The surface this binder covers is a largely helical face of the acyl carrier protein AcpXL from Gammaproteobacteria, together with its neighbouring loops. Hydrophobic side chains lie exposed there, bordered by acidic ones. The binder is a nanobody of 122 residues, and all three of its CDR loops reach this face.

Target sequence: MTTLERLQALLVKHNQVTHGDLVPAASLEALGLDSMDTIDLLFNIEDEFNITVPRDQAPLKTLQDVVDYIDRLVSEQHVQPAIEERGP

Starting nanobody: QVQLVESGGGLVQAGGSLRLSCAASGSTSFIPERGWYRQAPGKQRELVAVINFLLEPKYADSVEGRSTISSDNAKNTVYLQLSSLKPEDTAVYYCNAKDVVERGSRDADDYWGQGTQVTVSS

Modelled complex:
């Protein structure tokens, strides 16, 4: 499954959203996430992707921004030496 | 146990600017969200600005465009810059922090400062 698909599944499972609303351009604010929802999302993301999300400010506007952030963290934290060649 | 100390309040003329500071101290686990609220006499406490570890900062409509919330994680301090101040901005300004003490829980301790008075004269 893609990072987007996995994130969508988390949001549907743990929040009051429908899958049809979870398009990449969807505004996180328009999804109705409150403060506690962002905290739950943080922990669910850490568990799902086996990463540590920095507790620094990470201002994200859309669902795609979250996907890109997760992909970056996975790349940075799941480094394996030379198993996958860089490039195509 | 988080302790929040606000500073920077005072008397300013309308059209002026003020920078409020909120330093956090004590034992913390994870503070995902910090904010500024205000309460004028006889009114309910209202959100002014909030900064979240994940989302864009949010502002009340009444201060949108003339306020900026920011943080300095090294000093464990959150700032609220207010400009173009109006008499309607007169209130006690409170700093808030949500400290999450247990992973996977919706239980967060809300910590509040004692408040700092901002008075805007015409």
């Amino acid at each position: 499954m893609t990072t987007l698909e996995r994130l969508q599944a988390l949001l549907v499972k743990h929040n009051q959203v429908t899958h049809g609303d979870l398009v990449p351009a969807a505004s996180l604010e328009a999804l109705g996430l409150d403060s506690m929802d962002t905290i739950d999302l943080l922990f669910n993301i850490e568990d799902e992707f086996n990463i540590t999300v920095p507790r620094d400010q990470a201002p994200l506007k859309t669902l795609q921004d979250v996907v890109d952030y997760i992909d970056r963290l996975v790349s940075e934290q799941h480094v394996q030496p030379a198993i996958e060649e860089r490039g195509p | 146990q988080v302790q929040l100390v606000e500073s920077g309040g005072g008397l300013v003329q309308a059209g002026g600017s003020l920078r409020l500071s909120c330093a956090a101290s004590g034992s913390t686990s994870f503070i995902p969200e910090r904010g500024w609220y205000r309460q004028a006499p006889g009114k309910q406490r209202e959100l002014v600005a909030v900064i979240n570890f994940l989302l864009e900062p949010k502002y009340a409509d009444s201060v949108e465009g003339r306020s900026t919330i920011s943080s300095d994680n090294a000093k464990n301090t959150v700032y609220l810059q207010l400009s173009s101040l109006k008499p309607e901005d007169t209130a006690v300004y409170y700093c808030n922090a949500k400290d999450v003490v247990e992973r996977g829980s919706r239980d967060a301790d809300d910590y509040w400062g004692q408040g700092t008075q901002v008075t805007v004269s015409s």

Both chains are numbered sequentially, without an antibody numbering scheme. Every structure and binding effect described here is computed rather than measured. Each trial mutates the best design so far, called the reference, which at first is the starting nanobody.

Trial 1 is F53H in CDR2, where the phenylalanine rests against target T38 and L42. Does this mutation loosen the binder's hold?

Prediction: Yes, the hold is reduced. The variant cannot be placed reliably on the target. Histidine is smaller and more polar, and may suit this spot less well with the surrounding loops as they stand.

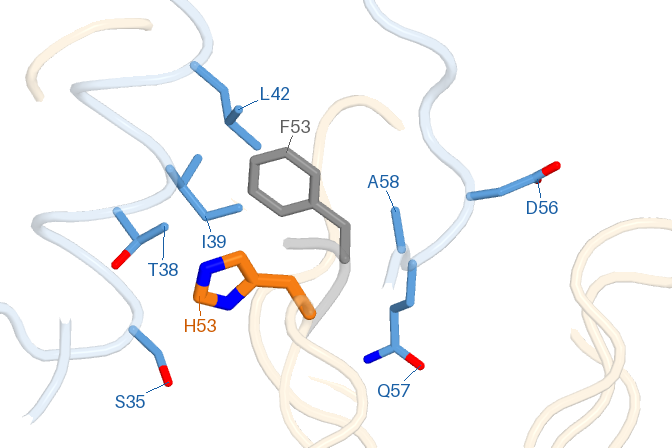
F53H near target T38, I39 and L42, with the old side chain gray, the new one orange and target residues blue. The close-ups each come from a single predicted structure, whose polar contacts are dashed; the description keeps to bonds found in a majority of the models.

Trial 2 combines F30S, I51F and R106K. In CDR1, F30 lies against target L42 and R55; I51 in CDR2 has no lasting contact; R106 in CDR3 forms salt bridges with target D34, D37 and D40. If we introduce all three, does binding go down?

Prediction: Yes, it drops. Again no dependable binding position emerges. Serine gives up an aromatic surface and lysine offers fewer hydrogen bonds than arginine, but their effects cannot be separated from that of I51F.

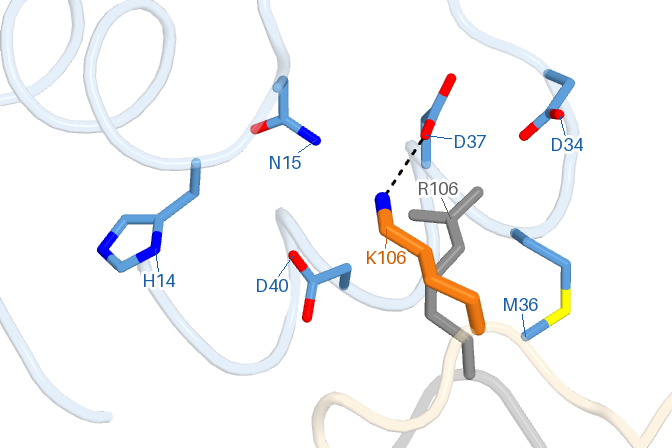
R106K beside target D34, M36, D37 and D40.

Trial 3 is N52P, replacing a CDR2 asparagine that hydrogen-bonds to target T38. Does the variant retain less affinity than the reference?

Prediction: No, it retains about the same, and the reference stays. Proline only grazes target S35, but binder F53 gains a backbone hydrogen bond to T38 and contact with I39. Binder R103 loses its salt bridge to target E46, so gains and losses may cancel.

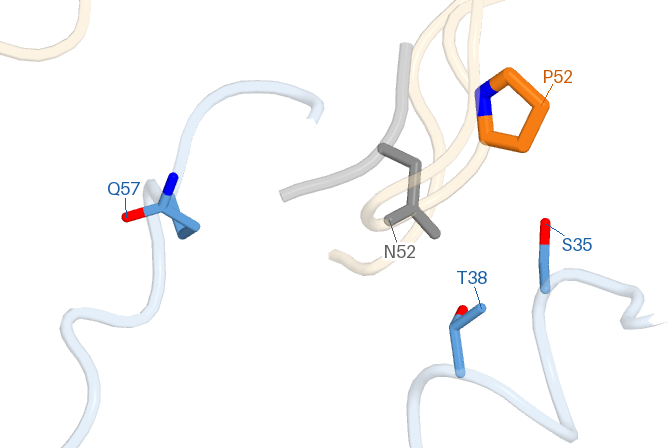
N52P with target S35, T38 and Q57.

Trial 4 brings together F30W, P32A and F53H. Binder F30 touches target L42 and R55, P32 in CDR1 touches I39, and F53 touches T38 and L42. How should this variant rank in binding?

Prediction: Above the reference, which it replaces. The binder shifts, and W30 spreads across target I39, L42, F43, V53 and R55, hydrogen-bonding to the P54 backbone. Binder A32 makes only slight contact, while H53 settles against target S35, T38 and I39, with a hydrogen bond to T38 and a backbone one to A58. Since F53H alone loses ground, its effect probably depends on its companions, though no single mutation can claim the gain.

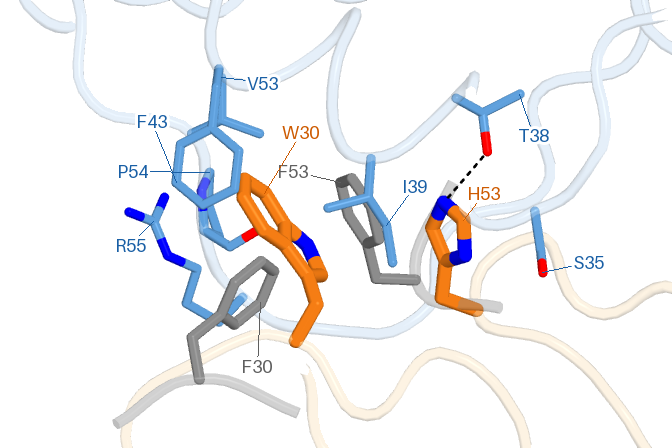
F53H and F30W among target S35, T38, I39, F43, P54 and R55.

Trial 5 pairs S29T in CDR1 with D107P in CDR3. The serine brushes target F43 and R55, and the aspartate brushes M36. Would these mutations make the binder worse or better?

Prediction: Worse. Binder T29 only skims target R55, and P107 has no lasting contact. Proline may constrain CDR3 unfavorably, but such small contact changes explain little.

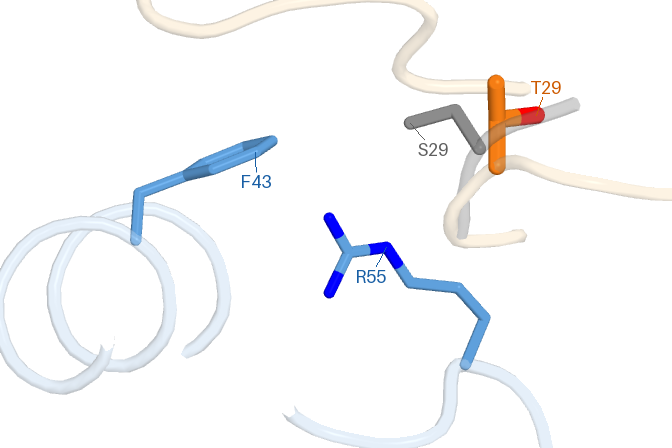
S29T near target F43 and R55.

Trial 6 combines A32L and L55I. Binder A32 lightly touches target S35, M36 and I39, and L55 in CDR2 lies along Q57, A58 and P59. Would the variant bind better or worse?

Prediction: Far worse than the reference. Binder L32 presses more fully on the same residues, but I55 makes only glancing contacts, and H53 no longer nestles against target T38. Extra bulk at 32 or altered branching at 55 may displace CDR2.

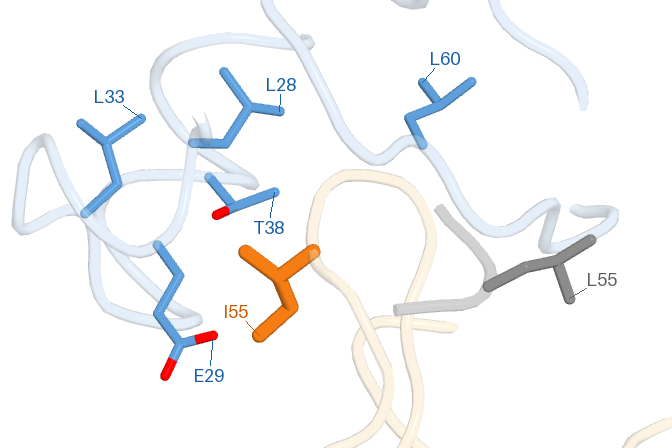
L55I near target L28, E29, L33, T38 and L60, with the old binder laid onto the new pose.

Trial 7 is W30F with R34M, both in CDR1. The tryptophan spans the target patch around I39, L42 and F43, while binder R34 just reaches Q57. Does this pair weaken the hold?

Prediction: Yes, the hold is reduced. Binder F30 keeps only target F43 and R55, and M34 makes no lasting contact. The smaller ring covers less and cannot donate the hydrogen bond to target P54, a plausible cause, although R34M may contribute.

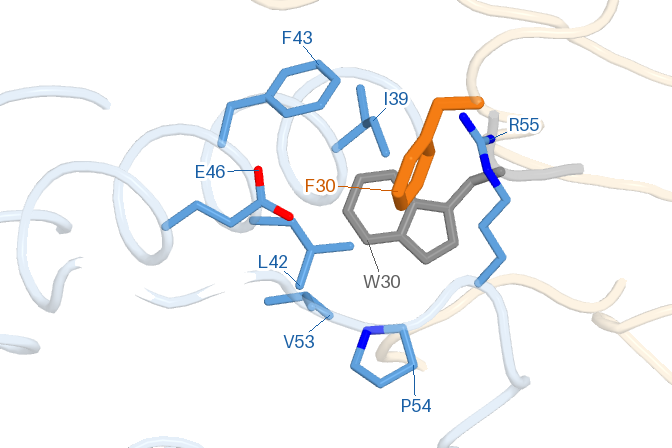
W30F with target I39, L42, F43, V53, P54 and R55.

Trial 8 is T28I, at a CDR1 position with no persistent target contact. If we introduce it, does binding go down?

Prediction: Yes, it drops. Isoleucine also stays clear of the target, yet CDR2 loses backbone hydrogen bonds to target Q57 and A58. The effect seems indirect, and the contacts do not reveal its route.

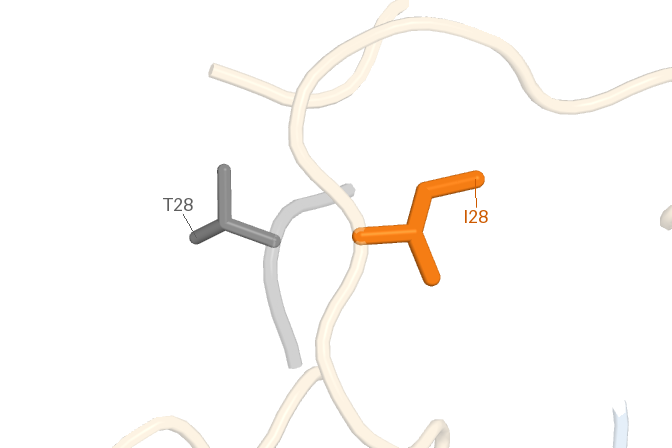
T28I, with no target residue close enough to be drawn.

Trial 9 combines S29K, R34G and R106D. Binder S29 and R34 touch the target only lightly, whereas R106 forms salt bridges with target D34 and D37 and leans on M36. Does this variant retain less affinity?

Prediction: Yes, far less. No reliable placement is found. An aspartate facing target aspartates should turn attraction into repulsion, making R106D the natural suspect, but it is not tested alone.

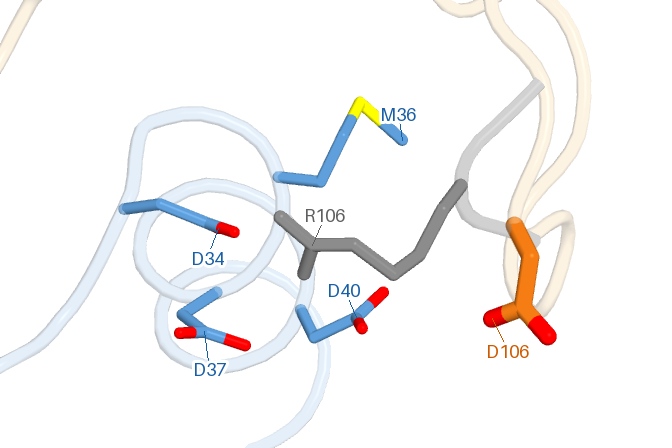
R106D beside target D34, M36, D37 and D40.

Trial 10 is G104L, at a CDR3 glycine whose backbone hydrogen-bonds to target D40. How should the variant rank in binding?

Prediction: Far below the reference. The complex no longer has a well-defined arrangement. Glycine allows tight turns and close approaches, and leucine may prevent either.

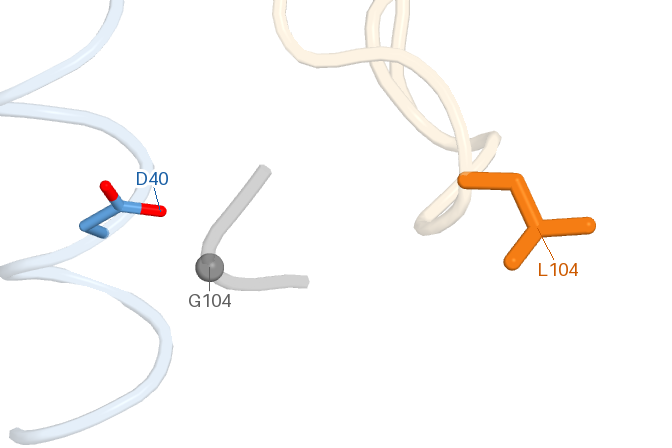
G104L near target D40, with the variant laid onto the earlier design's pose.

Trial 11 pairs S29N with L54V. Binder S29 grazes target F43 and R55, and L54 in CDR2 sits against T38 and L60. Would the pair make binding worse or better?

Prediction: Worse. Binder N29 has no lasting contact. The shorter V54 meets target L42 and forms a backbone hydrogen bond with L60, while binder W30 loses L42 and V53. This rearrangement may cost more than it returns, and either mutation could drive it.

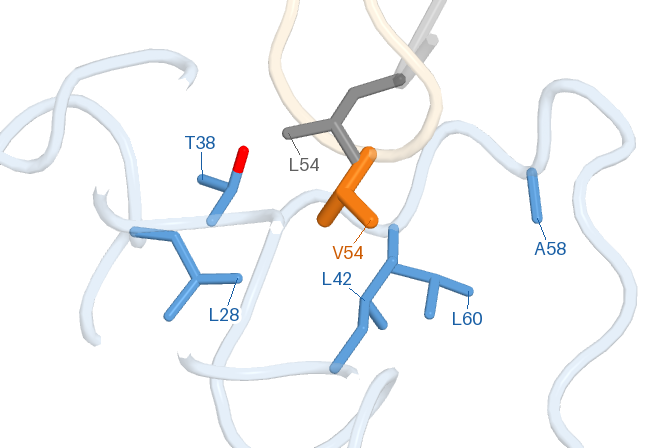
L54V among target L28, T38, L42, A58 and L60.

Trial 12 is L55R with R103K. Binder L55 lies along target Q57 to P59. In CDR3, R103 rests on target F43, hydrogen-bonds to N44 and forms a salt bridge with D47. Would the variant bind better or worse?

Prediction: Worse than the reference. Binder K103 keeps F43 and the salt bridge but loses N44. Binder R55 hardly reaches target Q57, and other CDR2 contacts disappear. The damage looks greater in CDR2, though the two mutations are not separated.

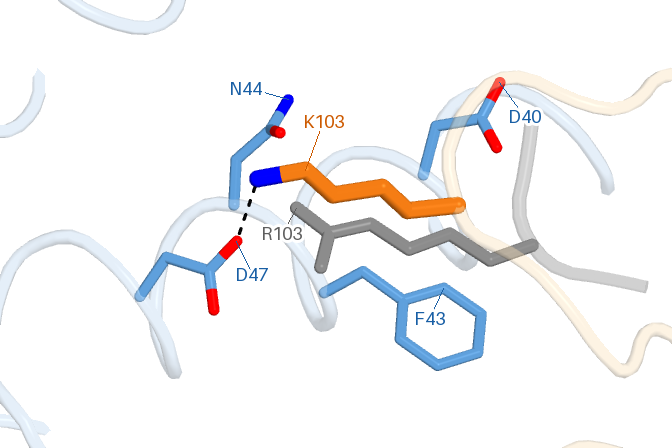
R103K with target D40, F43, N44 and D47.

Trial 13 is W30L alone, replacing the ring that covers target I39, L42, F43, V53 and R55. Does it loosen the hold?

Prediction: Yes, the hold is greatly reduced. The binder finds no convincing position on the target. Together with the W30F variant, this suggests that being hydrophobic is not enough here, and that tryptophan's broad, flat surface matters.

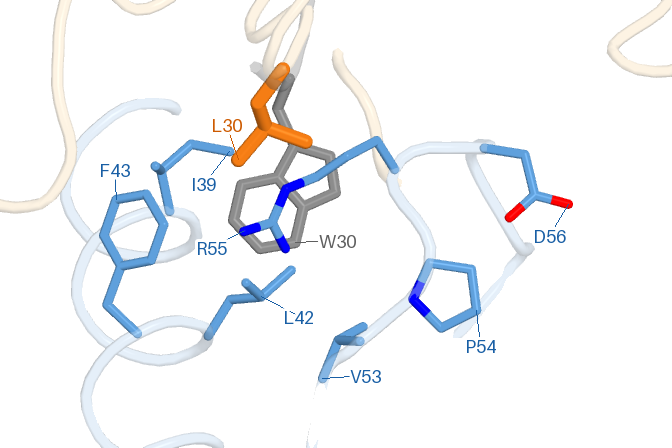
W30L near target I39, L42, F43, V53, P54 and R55.

Trial 14 returns to N52P, now in a reference where the asparagine makes a backbone hydrogen bond to target Q57. If we introduce it here, does binding go down?

Prediction: No, it goes up, and the variant becomes the reference. Proline itself just brushes target S35. Binder H53 gains a backbone hydrogen bond to T38 and loses the one to A58, while binder A32 engages S35 and M36. Proline may hold CDR2 in a shape that pays off only alongside the mutations of trial 4, since it is neutral in the starting design.

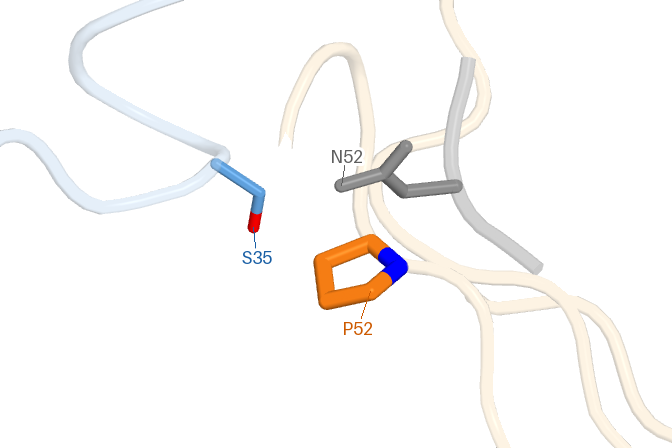
N52P beside target S35.

Trial 15 combines S29F and E33D, two CDR1 positions without lasting target contact in this reference. Does the variant retain less affinity?

Prediction: No, it holds more, and both mutations are carried forward. Binder F29 lies against target F43 and makes a backbone hydrogen bond to R55, and D33 hydrogen-bonds to S35. The ring probably covers more hydrophobic surface, and the shorter acid may be better placed for the serine. Either or both could account for the gain.

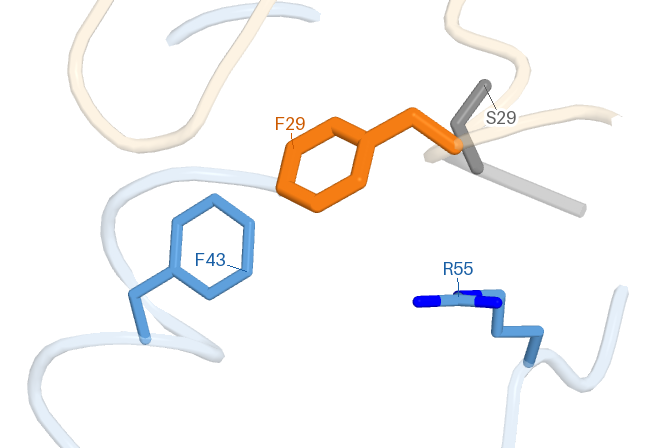
S29F with target F43 and R55.

Trial 16 is A108V, at a CDR3 alanine that only just reaches target M36. How should this variant rank in binding?

Prediction: Above the reference, and it takes that place. Valine makes full contact with M36, while binder A32 gives up its own. The added methyl groups probably fill space beside the methionine.

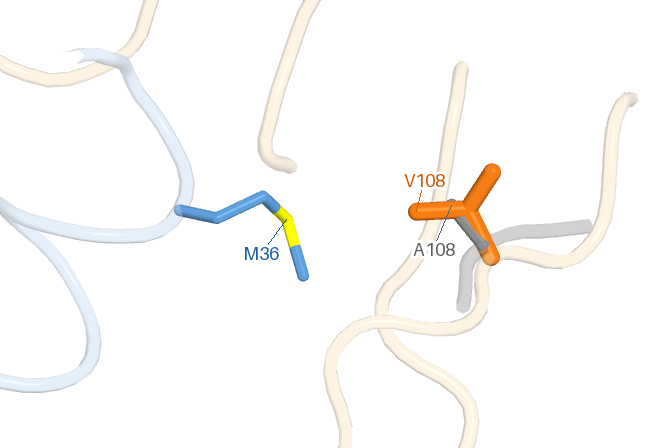
A108V beside target M36.

Trial 17 is L55N, at a leucine now nestled among target L28, E29, D34 and T38. Would it make binding worse or better?

Prediction: Much worse. Asparagine keeps only E29, and binder H53 loses its backbone hydrogen bond to target T38. A polar amide of similar size seems unable to replace leucine's nonpolar fit.

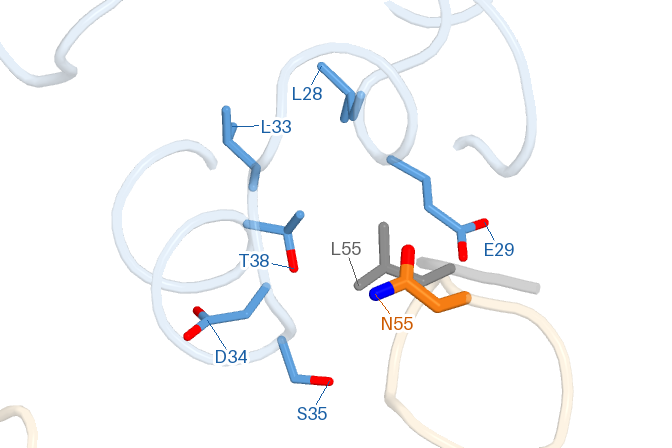
L55N among target L28, E29, D34 and T38.

Trial 18 is R103E. The arginine now lies on target F43, hydrogen-bonds to its backbone and forms salt bridges with E46 and D47. Would the variant bind better or worse?

Prediction: Far worse than the reference. Glutamate still touches F43, but the hydrogen bond and salt bridges vanish. Lost attraction, added repulsion or both could be responsible.

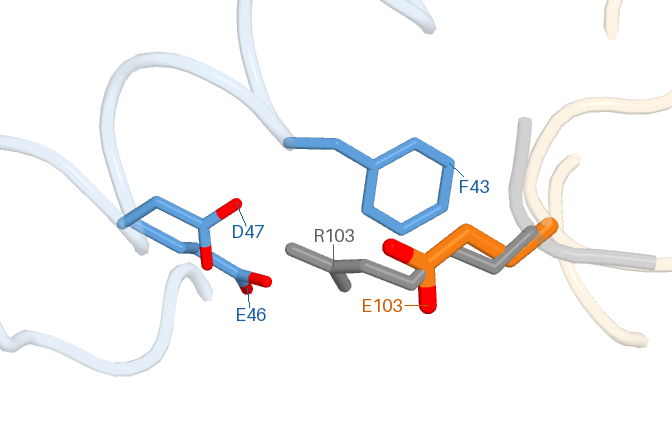
R103E with target F43, E46 and D47.

Trial 19 is R103S, replacing that same arginine at target F43, E46 and D47 with a small, neutral residue. Does this weaken the hold?

Prediction: Yes, the hold is greatly reduced. Serine likewise keeps only the F43 contact. It brings no repelling charge, so losing arginine's reach and positive charge appears sufficient to explain a large drop.

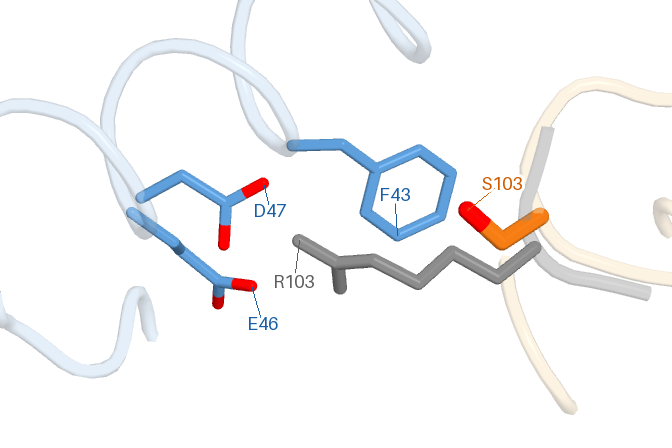
R103S with target F43, E46 and D47.

The best design overall comes from trial 16 and carries S29F, F30W, P32A, E33D, N52P, F53H and A108V. It is predicted to bind far better than the starting nanobody, and its interface is modelled with confidence.

Final sequence: QVQLVESGGGLVQAGGSLRLSCAASGSTFWIADRGWYRQAPGKQRELVAVIPHLLEPKYADSVEGRSTISSDNAKNTVYLQLSSLKPEDTAVYYCNAKDVVERGSRDVDDYWGQGTQVTVSS

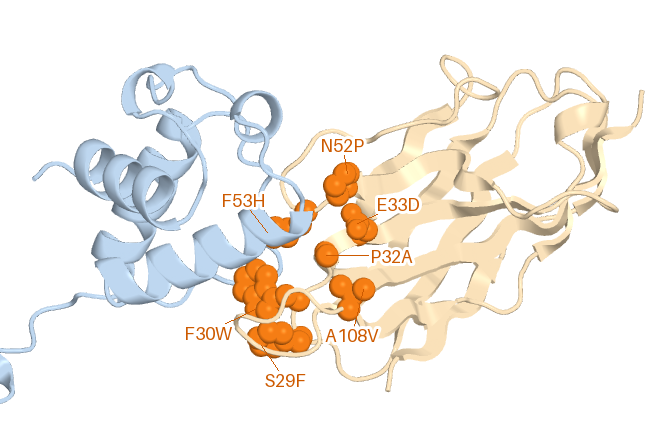
The final complex, with the target pale blue, the binder pale orange and side chains that differ from the start as orange spheres.

What, then, does this target want? The predictions favor broad aromatic cover over target I39, L42, F43 and R55, supplied by tryptophan at binder position 30, with phenylalanine at 29 alongside. In CDR2 they favor leucines at 54 and 55 against the surface around target L28 and T38. Proline at 52, histidine at 53, alanine at 32 and aspartate at 33 suit the region around target S35 and T38, though they are supported only in combination with other mutations.

In CDR3, the predictions favor arginine at 103 facing target E46 and D47 and, less directly, arginine at 106 facing D34, D37 and D40. They also favor glycine at 104 and valine at 108 against target M36. They argue against shrinking binder W30, making L55 polar, adding bulk at 104, or trading the CDR3 arginines for acids or, at 103, a small neutral residue.